The target was the ribosomal silencing factor RsfS from a Tissierellia bacterium. Its site combined an exposed loop, a strand surface bearing acidic and hydrophobic side chains, and a helical stretch near the C-terminus.

Target sequence: MNSNDIARLMMKKLKERQGEDLLAYDISTASLGADVLVIATGRNTRHASALADELAELGRDSGLTLASREGRASGGWILLDFESIIVNVLDPQNRDYYALERLWKEYPLLDESSQY

Starting antibody Fv: VH: QVQLQQSDAELVKPGASVKISCKASGYTFTNRAYHWVKQKPEQGLEWIGYIKLSKGKIKYNEKFKGKATLTADKSSSTAYMQLNSLTSEDSAVYFCKMGRKQYWGQGTTLTVSS VL: DIVMTQSQKFMSTSLGNRVSVTCKASQNGIFLIAWFQQKPGQSPKTLIYSFNFRASGVPDRFTGSGSGTDFTLTINNVQSEDLAEYFCQQELYFPLTFGGGTKLEIK

Predicted starting complex, target first:
Amino acid sequence: MNSNDIARLMMKKLKERQGEDLLAYDISTASLGADVLVIATGRNTRHASALADELAELGRDSGLTLASREGRASGGWILLDFESIIVNVLDPQNRDYYALERLWKEYPLLDESSQY
Amino acid sequence: QVQLQQSDAELVKPGASVKISCKASGYTFTNRAYHWVKQKPEQGLEWIGYIKLSKGKIKYNEKFKGKATLTADKSSSTAYMQLNSLTSEDSAVYFCKMGRKQYWGQGTTLTVSS
Amino acid sequence: DIVMTQSQKFMSTSLGNRVSVTCKASQNGIFLIAWFQQKPGQSPKTLIYSFNFRASGVPDRFTGSGSGTDFTLTINNVQSEDLAEYFCQQELYFPLTFGGGTKLEIK
Repeated sequence: MNSNDIARLMMKKLKERQGEDLLAYDISTASLGADVLVIATGRNTRHASALADELAELGRDSGLTLASREGRASGGWILLDFESIIVNVLDPQNRDYYALERLWKEYPLLDESSQY
Repeated sequence: QVQLQQSDAELVKPGASVKISCKASGYTFTNRAYHWVKQKPEQGLEWIGYIKLSKGKIKYNEKFKGKATLTADKSSSTAYMQLNSLTSEDSAVYFCKMGRKQYWGQGTTLTVSS
Repeated sequence: DIVMTQSQKFMSTSLGNRVSVTCKASQNGIFLIAWFQQKPGQSPKTLIYSFNFRASGVPDRFTGSGSGTDFTLTINNVQSEDLAEYFCQQELYFPLTFGGGTKLEIK
């Protein structure tokens, strides 16, 4: 299963677990070394953590190595680095404040229908 | 525990070529990118380019196209940079840097002297 | 190319002080900034990387901040081992570019 297929599974899982404002960007041309960047919003910091836990398990079950789990001290922004896929799960306040999608808007969405 | 080991210092004559290696240890295979950086004494750092092991994707700083050639050997977790048609302007310390967390190699000093 | 400017080439401070190393991008919208420490005769060491995360083993007295064009590495409670040169790098647009460096001296 390639990085795009695994990212699509992550997007489905996020939707199943009531993640909001889901985006997956093809960033294979960017300098980060990853192929896909996923952005999701949880209802609060606890929900964001639960979403991140689900995706960590899904990534492992899909054969990815979780290189790191990082976050702000507040717990309102969690980053999962699977090397080929970078996942950002944020609470609503941090999603609005950092507005990560504006920074990546020049990169195509993974699929034309990947808006969830 | 990720470590990057670069090849030894080189002393070469103008017009020659060299191939600098960068081997990762404490880590097996990944989709990570290896970046190469040049540092001259009393000058800043310059990004040369990167190579991504899993896909063989390469990006060069335009300044170094034709000067540098990046390759990699996935089975040995080793990235290589060849520098061609060497001049005194190529004398510098060259670093490899790997991954989003940016692990640095120890550097390889290149001296081009007639 | 994006120019990263560290306007102060040299800074001097005393132990225990707080210092701010600044870096300015020539283009707005830069959000992937790294900060490196380089001690004399050594390779660079990553302090801060992508999204202002602190690298493993780096003391919490080092913090990155800023957005848009203006970025800061803050060193609280400066220690004698902080004698080094500090570089910023933008990691977003090719070619990747570094600031010119700021040498920190401890008196």

All structures and changes in binding were computed, not measured. Residues are numbered sequentially along each chain; those marked heavy or light are the antibody's, and all others the target's. The best design so far, initially the starting Fv, served as the reference.

## Step 1: light 49 and 51

Arginine went in place of light Tyr49, which hydrogen-bonded to Glu70, and isoleucine in place of light Phe51, which lay against Trp77, Leu79 and Leu100. With these swaps, binding was likely to be far poorer. No reliable pose emerged, leaving the cause uncertain.

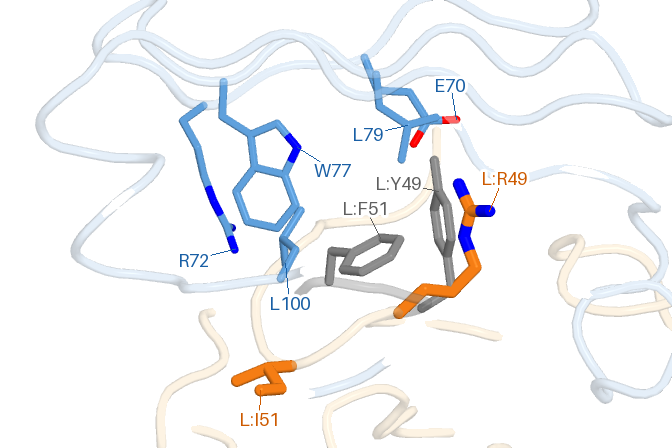
Light Arg49 and Ile51 overlaid on the earlier pose near Glu70, Trp77 and Leu79, with old side chains gray, new ones orange and target residues blue. In every panel, a dashed line is a polar contact in that particular model; the discussion ignores those that don't recur across predictions.

## Step 2: light 31 and 53

Isoleucine was put in place of light Phe31, which touched Leu103 and Trp104, and leucine in place of light Phe53, which touched Gly71 and Leu79. For this binder, the pair was predicted to hinder binding severely. The complex could not be modelled confidently; losing both rings may have removed too much hydrophobic contact.

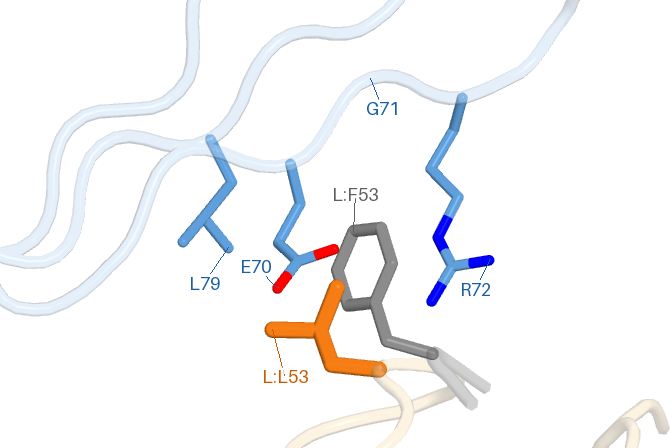
Leucine in place of light Phe53, near Gly71 and Leu79.

## Step 3: heavy 31, 52 and 100, light 91

This variant had aspartate in place of heavy Asn31, isoleucine in place of heavy Lys52, and histidine in place of both heavy Arg100 and light Glu91. Asn31 and Glu91 had met Ser84 and Ser31, respectively; the lysine had paired with Asp35, and the arginine with Glu70 and Asp81. Built from the reference, it was predicted to be much the weaker binder. Its placement was uncertain, plausibly because positive charges facing acidic residues were gone.

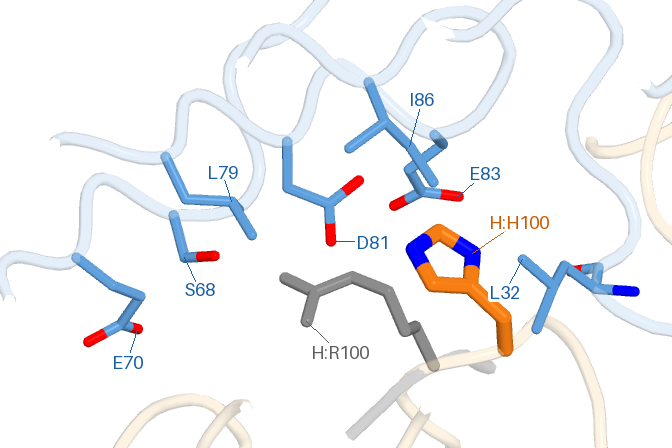
Histidine in place of heavy Arg100, near Glu70 and Asp81.

## Step 4: heavy 27 and 32, light 31 and 49

Tryptophan went in place of heavy Tyr27, which lacked steady contacts, and glutamine in place of heavy Arg32, the partner of Glu83. Leucine stood in place of light Phe31 (on Leu103 and Trp104), and phenylalanine in place of light Tyr49 (on Glu70). Binding was likely to be comparable, and the reference stayed. Heavy Gln32 and light Phe49 still packed on their partners, and light Leu31 on Leu103, suggesting that the lost salt bridge and hydroxyl were dispensable here.

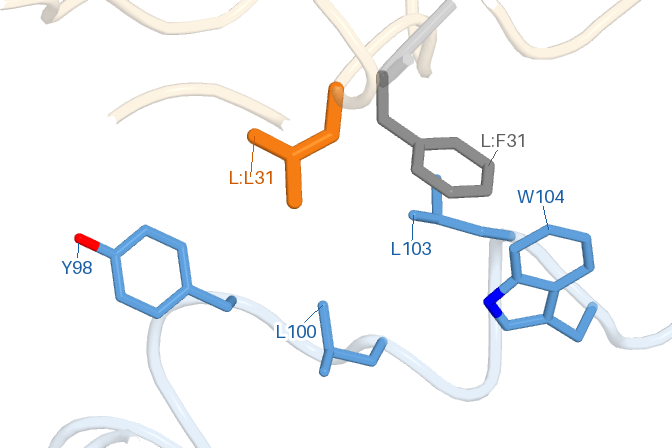
Leucine in place of light Phe31, near Leu103 and Trp104.

## Step 5: heavy 27 and 33, light 49 and 93

Leucine went in place of heavy Tyr27 and light Tyr93, and serine in place of heavy Ala33, all marginal to the interface. Isoleucine stood in place of light Tyr49, which bonded to Glu70. Together the swaps were predicted to hinder binding. Light Ile49 only grazed Glu70, and heavy Arg100 lost its salt bridge there. Since phenylalanine had been tolerated, light 49 may need a ring.

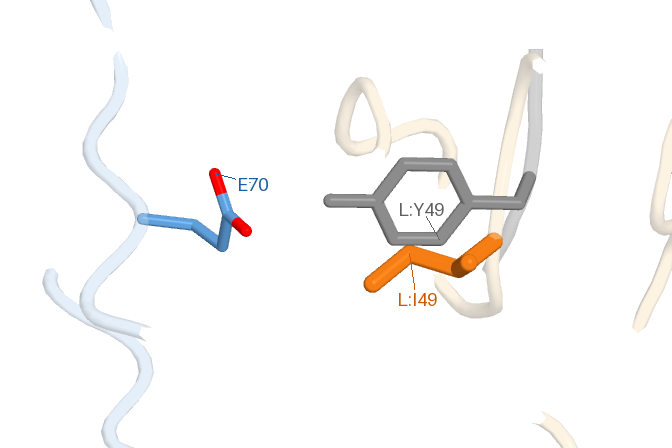
Isoleucine in place of light Tyr49, beside Glu70.

## Step 6: light 92 and 94

Isoleucine went in place of light Leu92, which touched Trp104, and tyrosine in place of light Phe94, which rested on Ala30 and Ser31. Against the reference, this variant was the stronger predicted binder, and it became the new reference. Light Ile92 also reached Leu103, while light Tyr94 hydrogen-bonded to the backbone of Thr29 and Ser31. A hydroxyl plausibly suited that exposed backbone, though either swap could have contributed.

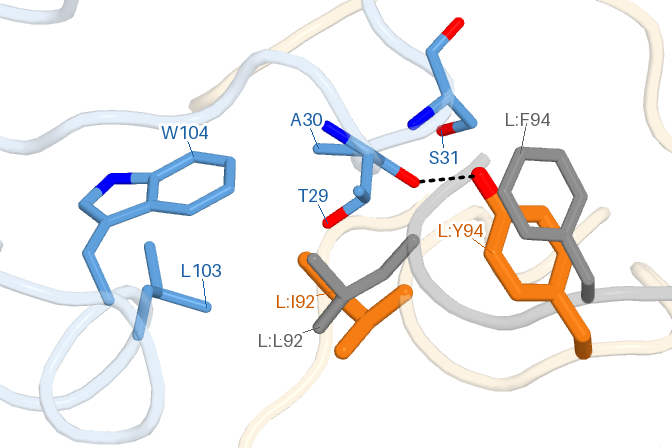
Light Tyr94 and Ile92, with Thr29, Ser31, Leu103 and Trp104.

## Step 7: heavy 31 and 57

Lysine went in place of heavy Asn31, which touched Glu83 and Ser84, and arginine in place of heavy Lys57, which touched Thr29. With both made, binding was expected to be comparable, so neither was kept. Heavy Arg57 added Ser28, but heavy Lys31 merely brushed Glu83, forming no salt bridge.

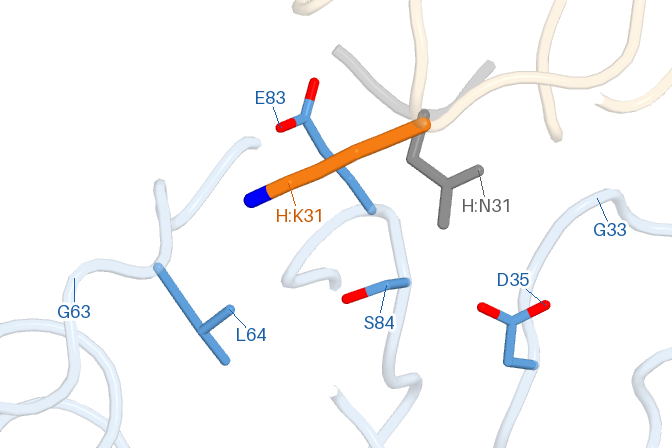
Lysine in place of heavy Asn31, near Glu83 and Ser84.

## Step 8: heavy 52 and light 30

Arginine went in place of heavy Lys52, then bonded to the backbone of Ser28 and Ala34, and proline in place of light Ile30, which touched Arg102 and Leu103. The pair was predicted to help binding and was carried forward. Light Pro30 kept the same partners, while heavy Arg52 bonded to the Gly33 backbone and formed a salt bridge with Asp35. Its broad guanidinium group may have served both at once, although this swap was not isolated.

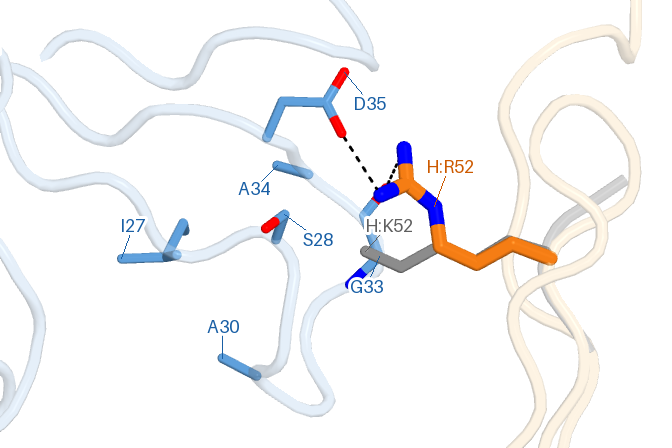
Arginine in place of heavy Lys52, with Gly33, Ala34 and Asp35.

## Step 9: light 30, 32, 50 and 94

The light chain took isoleucine in place of Pro30, valine in place of Leu32, tyrosine in place of Ser50 and methionine in place of Tyr94. The old residues had, respectively, touched Arg102 and Leu103, packed on the target's Leu32 and Leu103, skimmed its Leu32, and bonded to Thr29 and Ser31. The variant was modelled as a far weaker binder. Light Tyr50 reached Leu79, Ile86 and Asn88, possibly crowding heavy Arg100, which lost Glu70 and Leu79. Light Met94 lacked the backbone bonds.

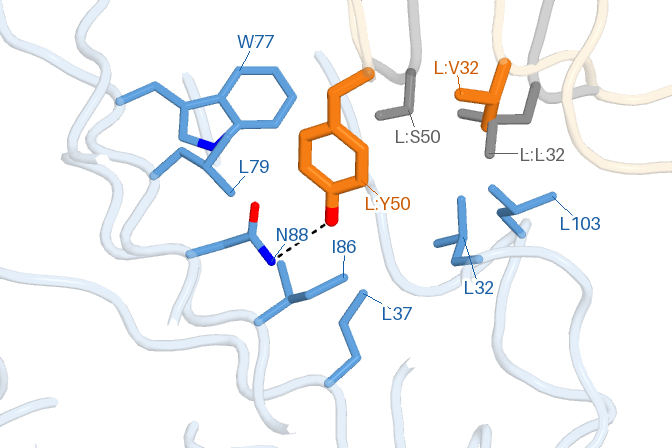
Light Tyr50 and Val32, with Leu79, Ile86, Asn88 and Leu103.

## Step 10: heavy 32 and 52, light 30 and 32

Asparagine went in place of heavy Arg32 (on Glu83) and lysine in place of heavy Arg52 (paired with Asp35). Leucine stood in place of light Pro30 (on Arg102 and Leu103), and proline in place of light Leu32 (on the target's Leu32 and Leu103). Binding was likely to be far poorer. Heavy Lys52 bonded widely to loop backbone but missed Asp35, and heavy Arg100 moved from Glu70 and Leu79 toward Glu83, suggesting an unfavorable shift in pose.

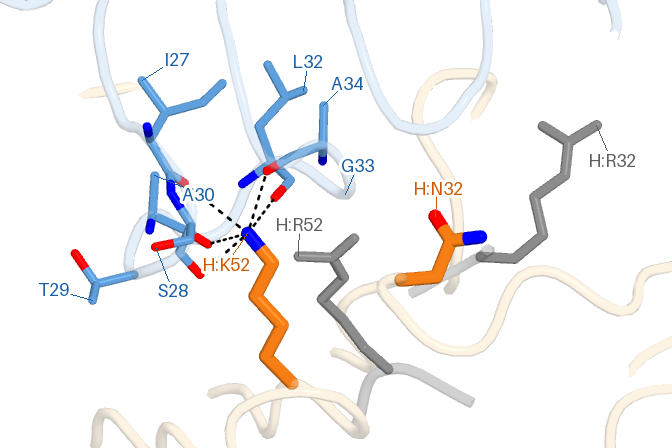
Heavy Lys52 and Asn32, along the loop from Ile27 to Ala34.

## Step 11: heavy 31 and light 52

Lysine went in place of heavy Asn31, loosely beside Glu83 and Ser84, and isoleucine in place of light Asn52, loosely beside Arg72. For this binder, the swaps were predicted to hinder binding. Light Ile52 packed on Arg72, Trp77 and Tyr98, but light Phe51 lost Arg72, Trp77 and Leu79. The lysine had been tolerated in step 7, so the isoleucine, perhaps by unseating its loop, was the likelier cause.

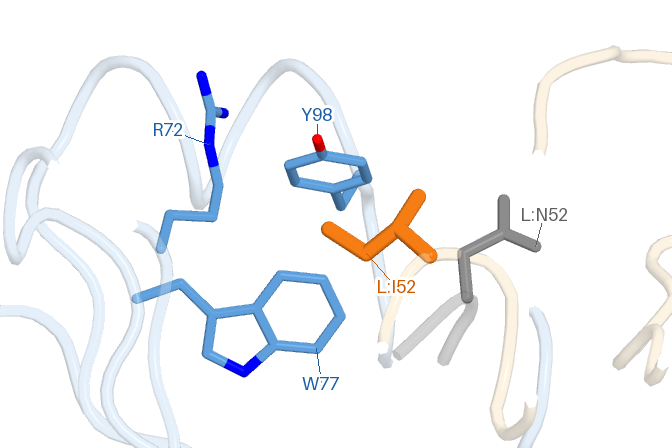
Isoleucine in place of light Asn52, with Arg72, Trp77 and Tyr98.

## Step 12: heavy 33 and 50

Leucine went in place of heavy Ala33 and isoleucine in place of heavy Tyr50, both only lightly touching the loop around Ser31. Compared with the reference, this was much the weaker predicted binder. Heavy Ile50 made no steady contact. Heavy Leu33 pressed on Ser31 and Gly33, and its bulk may explain why heavy His35 and Arg52 lost their hydrogen bonds to those residues.

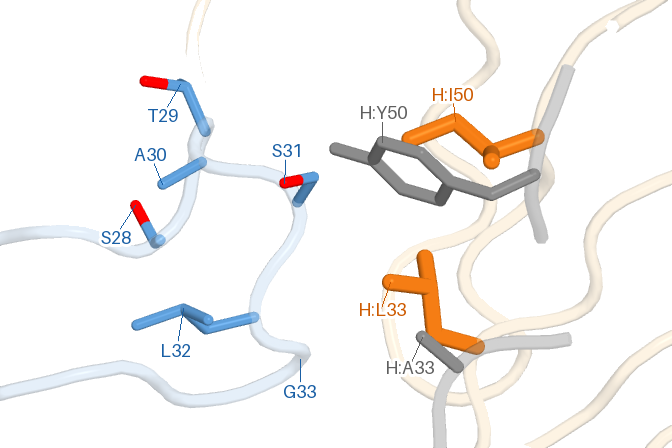
Heavy Leu33 and Ile50, near Ser31 and Gly33.

## Step 13: light 30, 50, 51 and 92

The light chain took glutamate in place of Pro30 (on Arg102 and Leu103), aspartate in place of Ser50 (near the target's Leu32), asparagine in place of Phe51 (spanning Trp77, Leu79, Leu100, Leu103 and Trp104) and methionine in place of Ile92 (on Trp104). Binding was likely to be better, and all four swaps entered the reference. Light Met92 added Leu103, and light Glu30 lay against Arg102, though without a salt bridge. Light Asn51 gave up nearly all the ring's packing, so the contacts did not readily explain the gain.

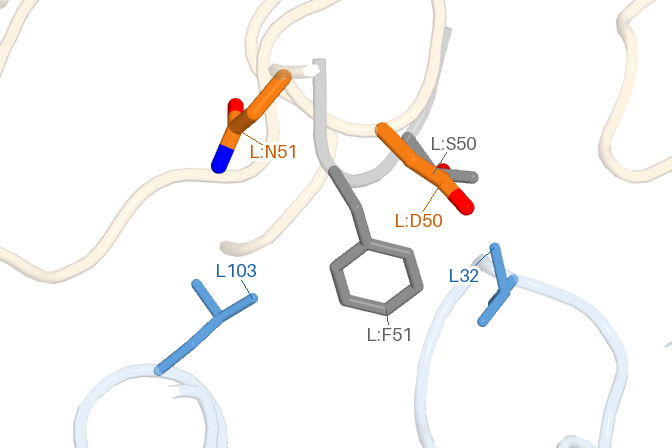
Light Asn51 and Asp50 near the target's Leu32 and Leu103, with the old binder overlaid on the new pose.

## Step 14: heavy 27 and 57

Tryptophan went in place of heavy Tyr27, now on Thr65 and Ala67, and threonine in place of heavy Lys57, bonded to the Ser28 backbone. The pair was predicted to be binding-neutral and was not kept. Heavy Trp27 traded Thr65 for Glu83 and heavy Thr57 lost contact, suggesting both positions were peripheral.

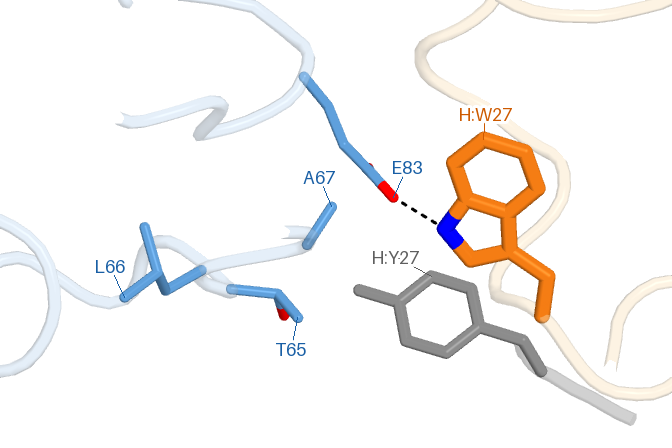
Tryptophan in place of heavy Tyr27, with Thr65, Ala67 and Glu83.

## Step 15: light 53 and 91

Tryptophan went in place of light Phe53, which covered Glu70, Trp77 and Leu79, and threonine in place of light Glu91, bonded to Ser31. The variant was predicted to bind neither more strongly nor more weakly, and the reference stood. The larger ring added Gly71 and Arg72 without evident benefit. The Ser31 bond survived, presumably because it came from the antibody's backbone.

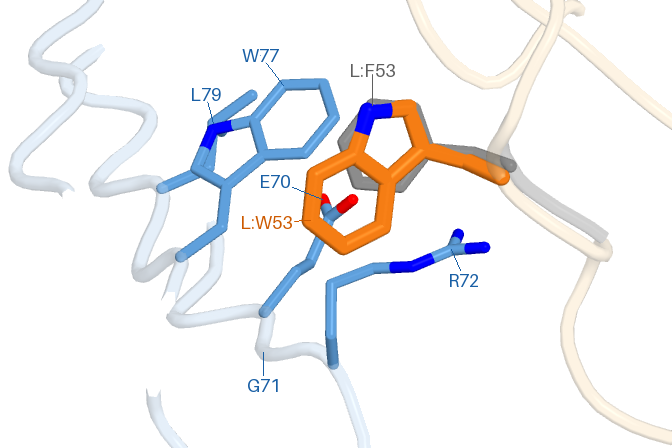
Tryptophan in place of light Phe53, with Glu70, Arg72, Trp77 and Leu79.

## Step 16: heavy 32, 52 and 100, light 96

The heavy chain took methionine in place of Arg32, aspartate in place of Arg52 and isoleucine in place of Arg100, which together had paired with Asp35, Glu70 and Asp81. Serine went in place of light Leu96, which touched Ser31. Binding was likely to be far poorer. No dependable pose was found, probably because the acidic surface had lost these partners and gained a like charge opposite Asp35.

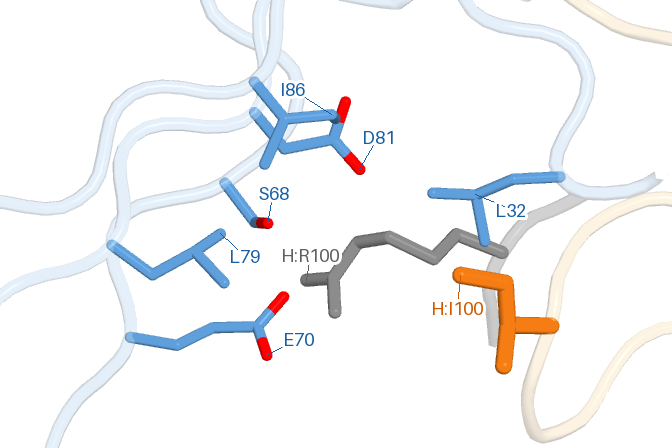
Isoleucine in place of heavy Arg100, overlaid on the earlier pose near Glu70, Leu79 and Asp81.

## Step 17: light 31 and 94

Alanine went in place of light Phe31, by then just brushing Leu103, and phenylalanine in place of light Tyr94, bonded to Thr29 and Ser31. These swaps were predicted to hinder binding. Light Phe94 packed on Ala30 and Ser31 without hydrogen bonds, and light Leu32 lost Leu103. The result supported a role for the hydroxyl, though the alanine may have shared in the loss.

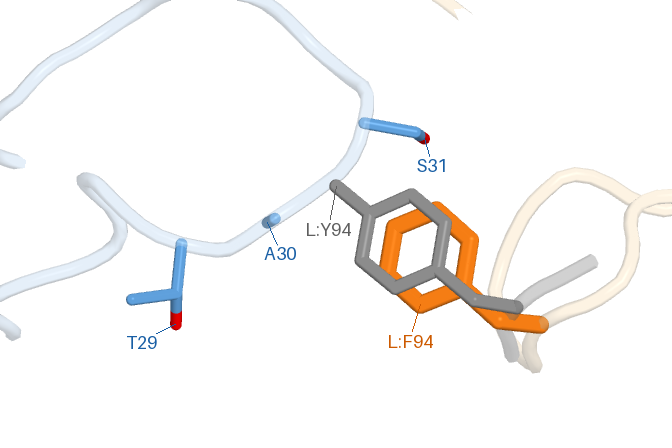
Phenylalanine in place of light Tyr94, with Thr29, Ala30 and Ser31.

## The final design and the target's preferences

The best design came from step 13, with a confidently modelled interface and far better predicted binding than the start. It carried heavy Arg52 and light Glu30, Asp50, Asn51, Met92 and Tyr94.

Final sequences: VH: QVQLQQSDAELVKPGASVKISCKASGYTFTNRAYHWVKQKPEQGLEWIGYIRLSKGKIKYNEKFKGKATLTADKSSSTAYMQLNSLTSEDSAVYFCKMGRKQYWGQGTTLTVSS VL: DIVMTQSQKFMSTSLGNRVSVTCKASQNGEFLIAWFQQKPGQSPKTLIYDNNFRASGVPDRFTGSGSGTDFTLTINNVQSEDLAEYFCQQEMYYPLTFGGGTKLEIK

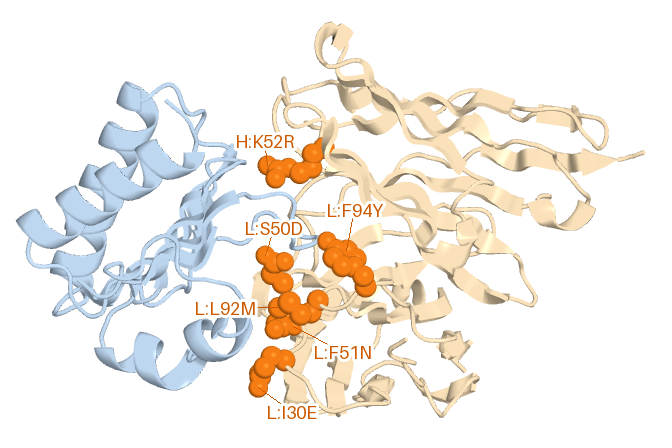
The final complex, with the target pale blue, the antibody pale orange and side chains differing from the start as orange spheres.

The predictions favored positive side chains facing the target's acids, chiefly heavy Arg52 at Asp35 and heavy Arg100 at Glu70 and Asp81. The loop from Thr29 to Gly33 suited hydrogen-bonding partners such as light Tyr94 and heavy His35. Rings at light 49 and 53 suited the strand surface around Glu70 and Leu79, while aliphatic side chains at light 32 and 92 covered Leu103 and Trp104. Heavy 27, 31 and 57 appeared tolerant.

Although swaps always came in groups, the predictions argued against removing those arginines, the ring at light 49 or the hydroxyl at light 94. They also disfavored bulk at heavy 33 or light 50 and isoleucine at light 52, where new packing came at the expense of neighboring contacts.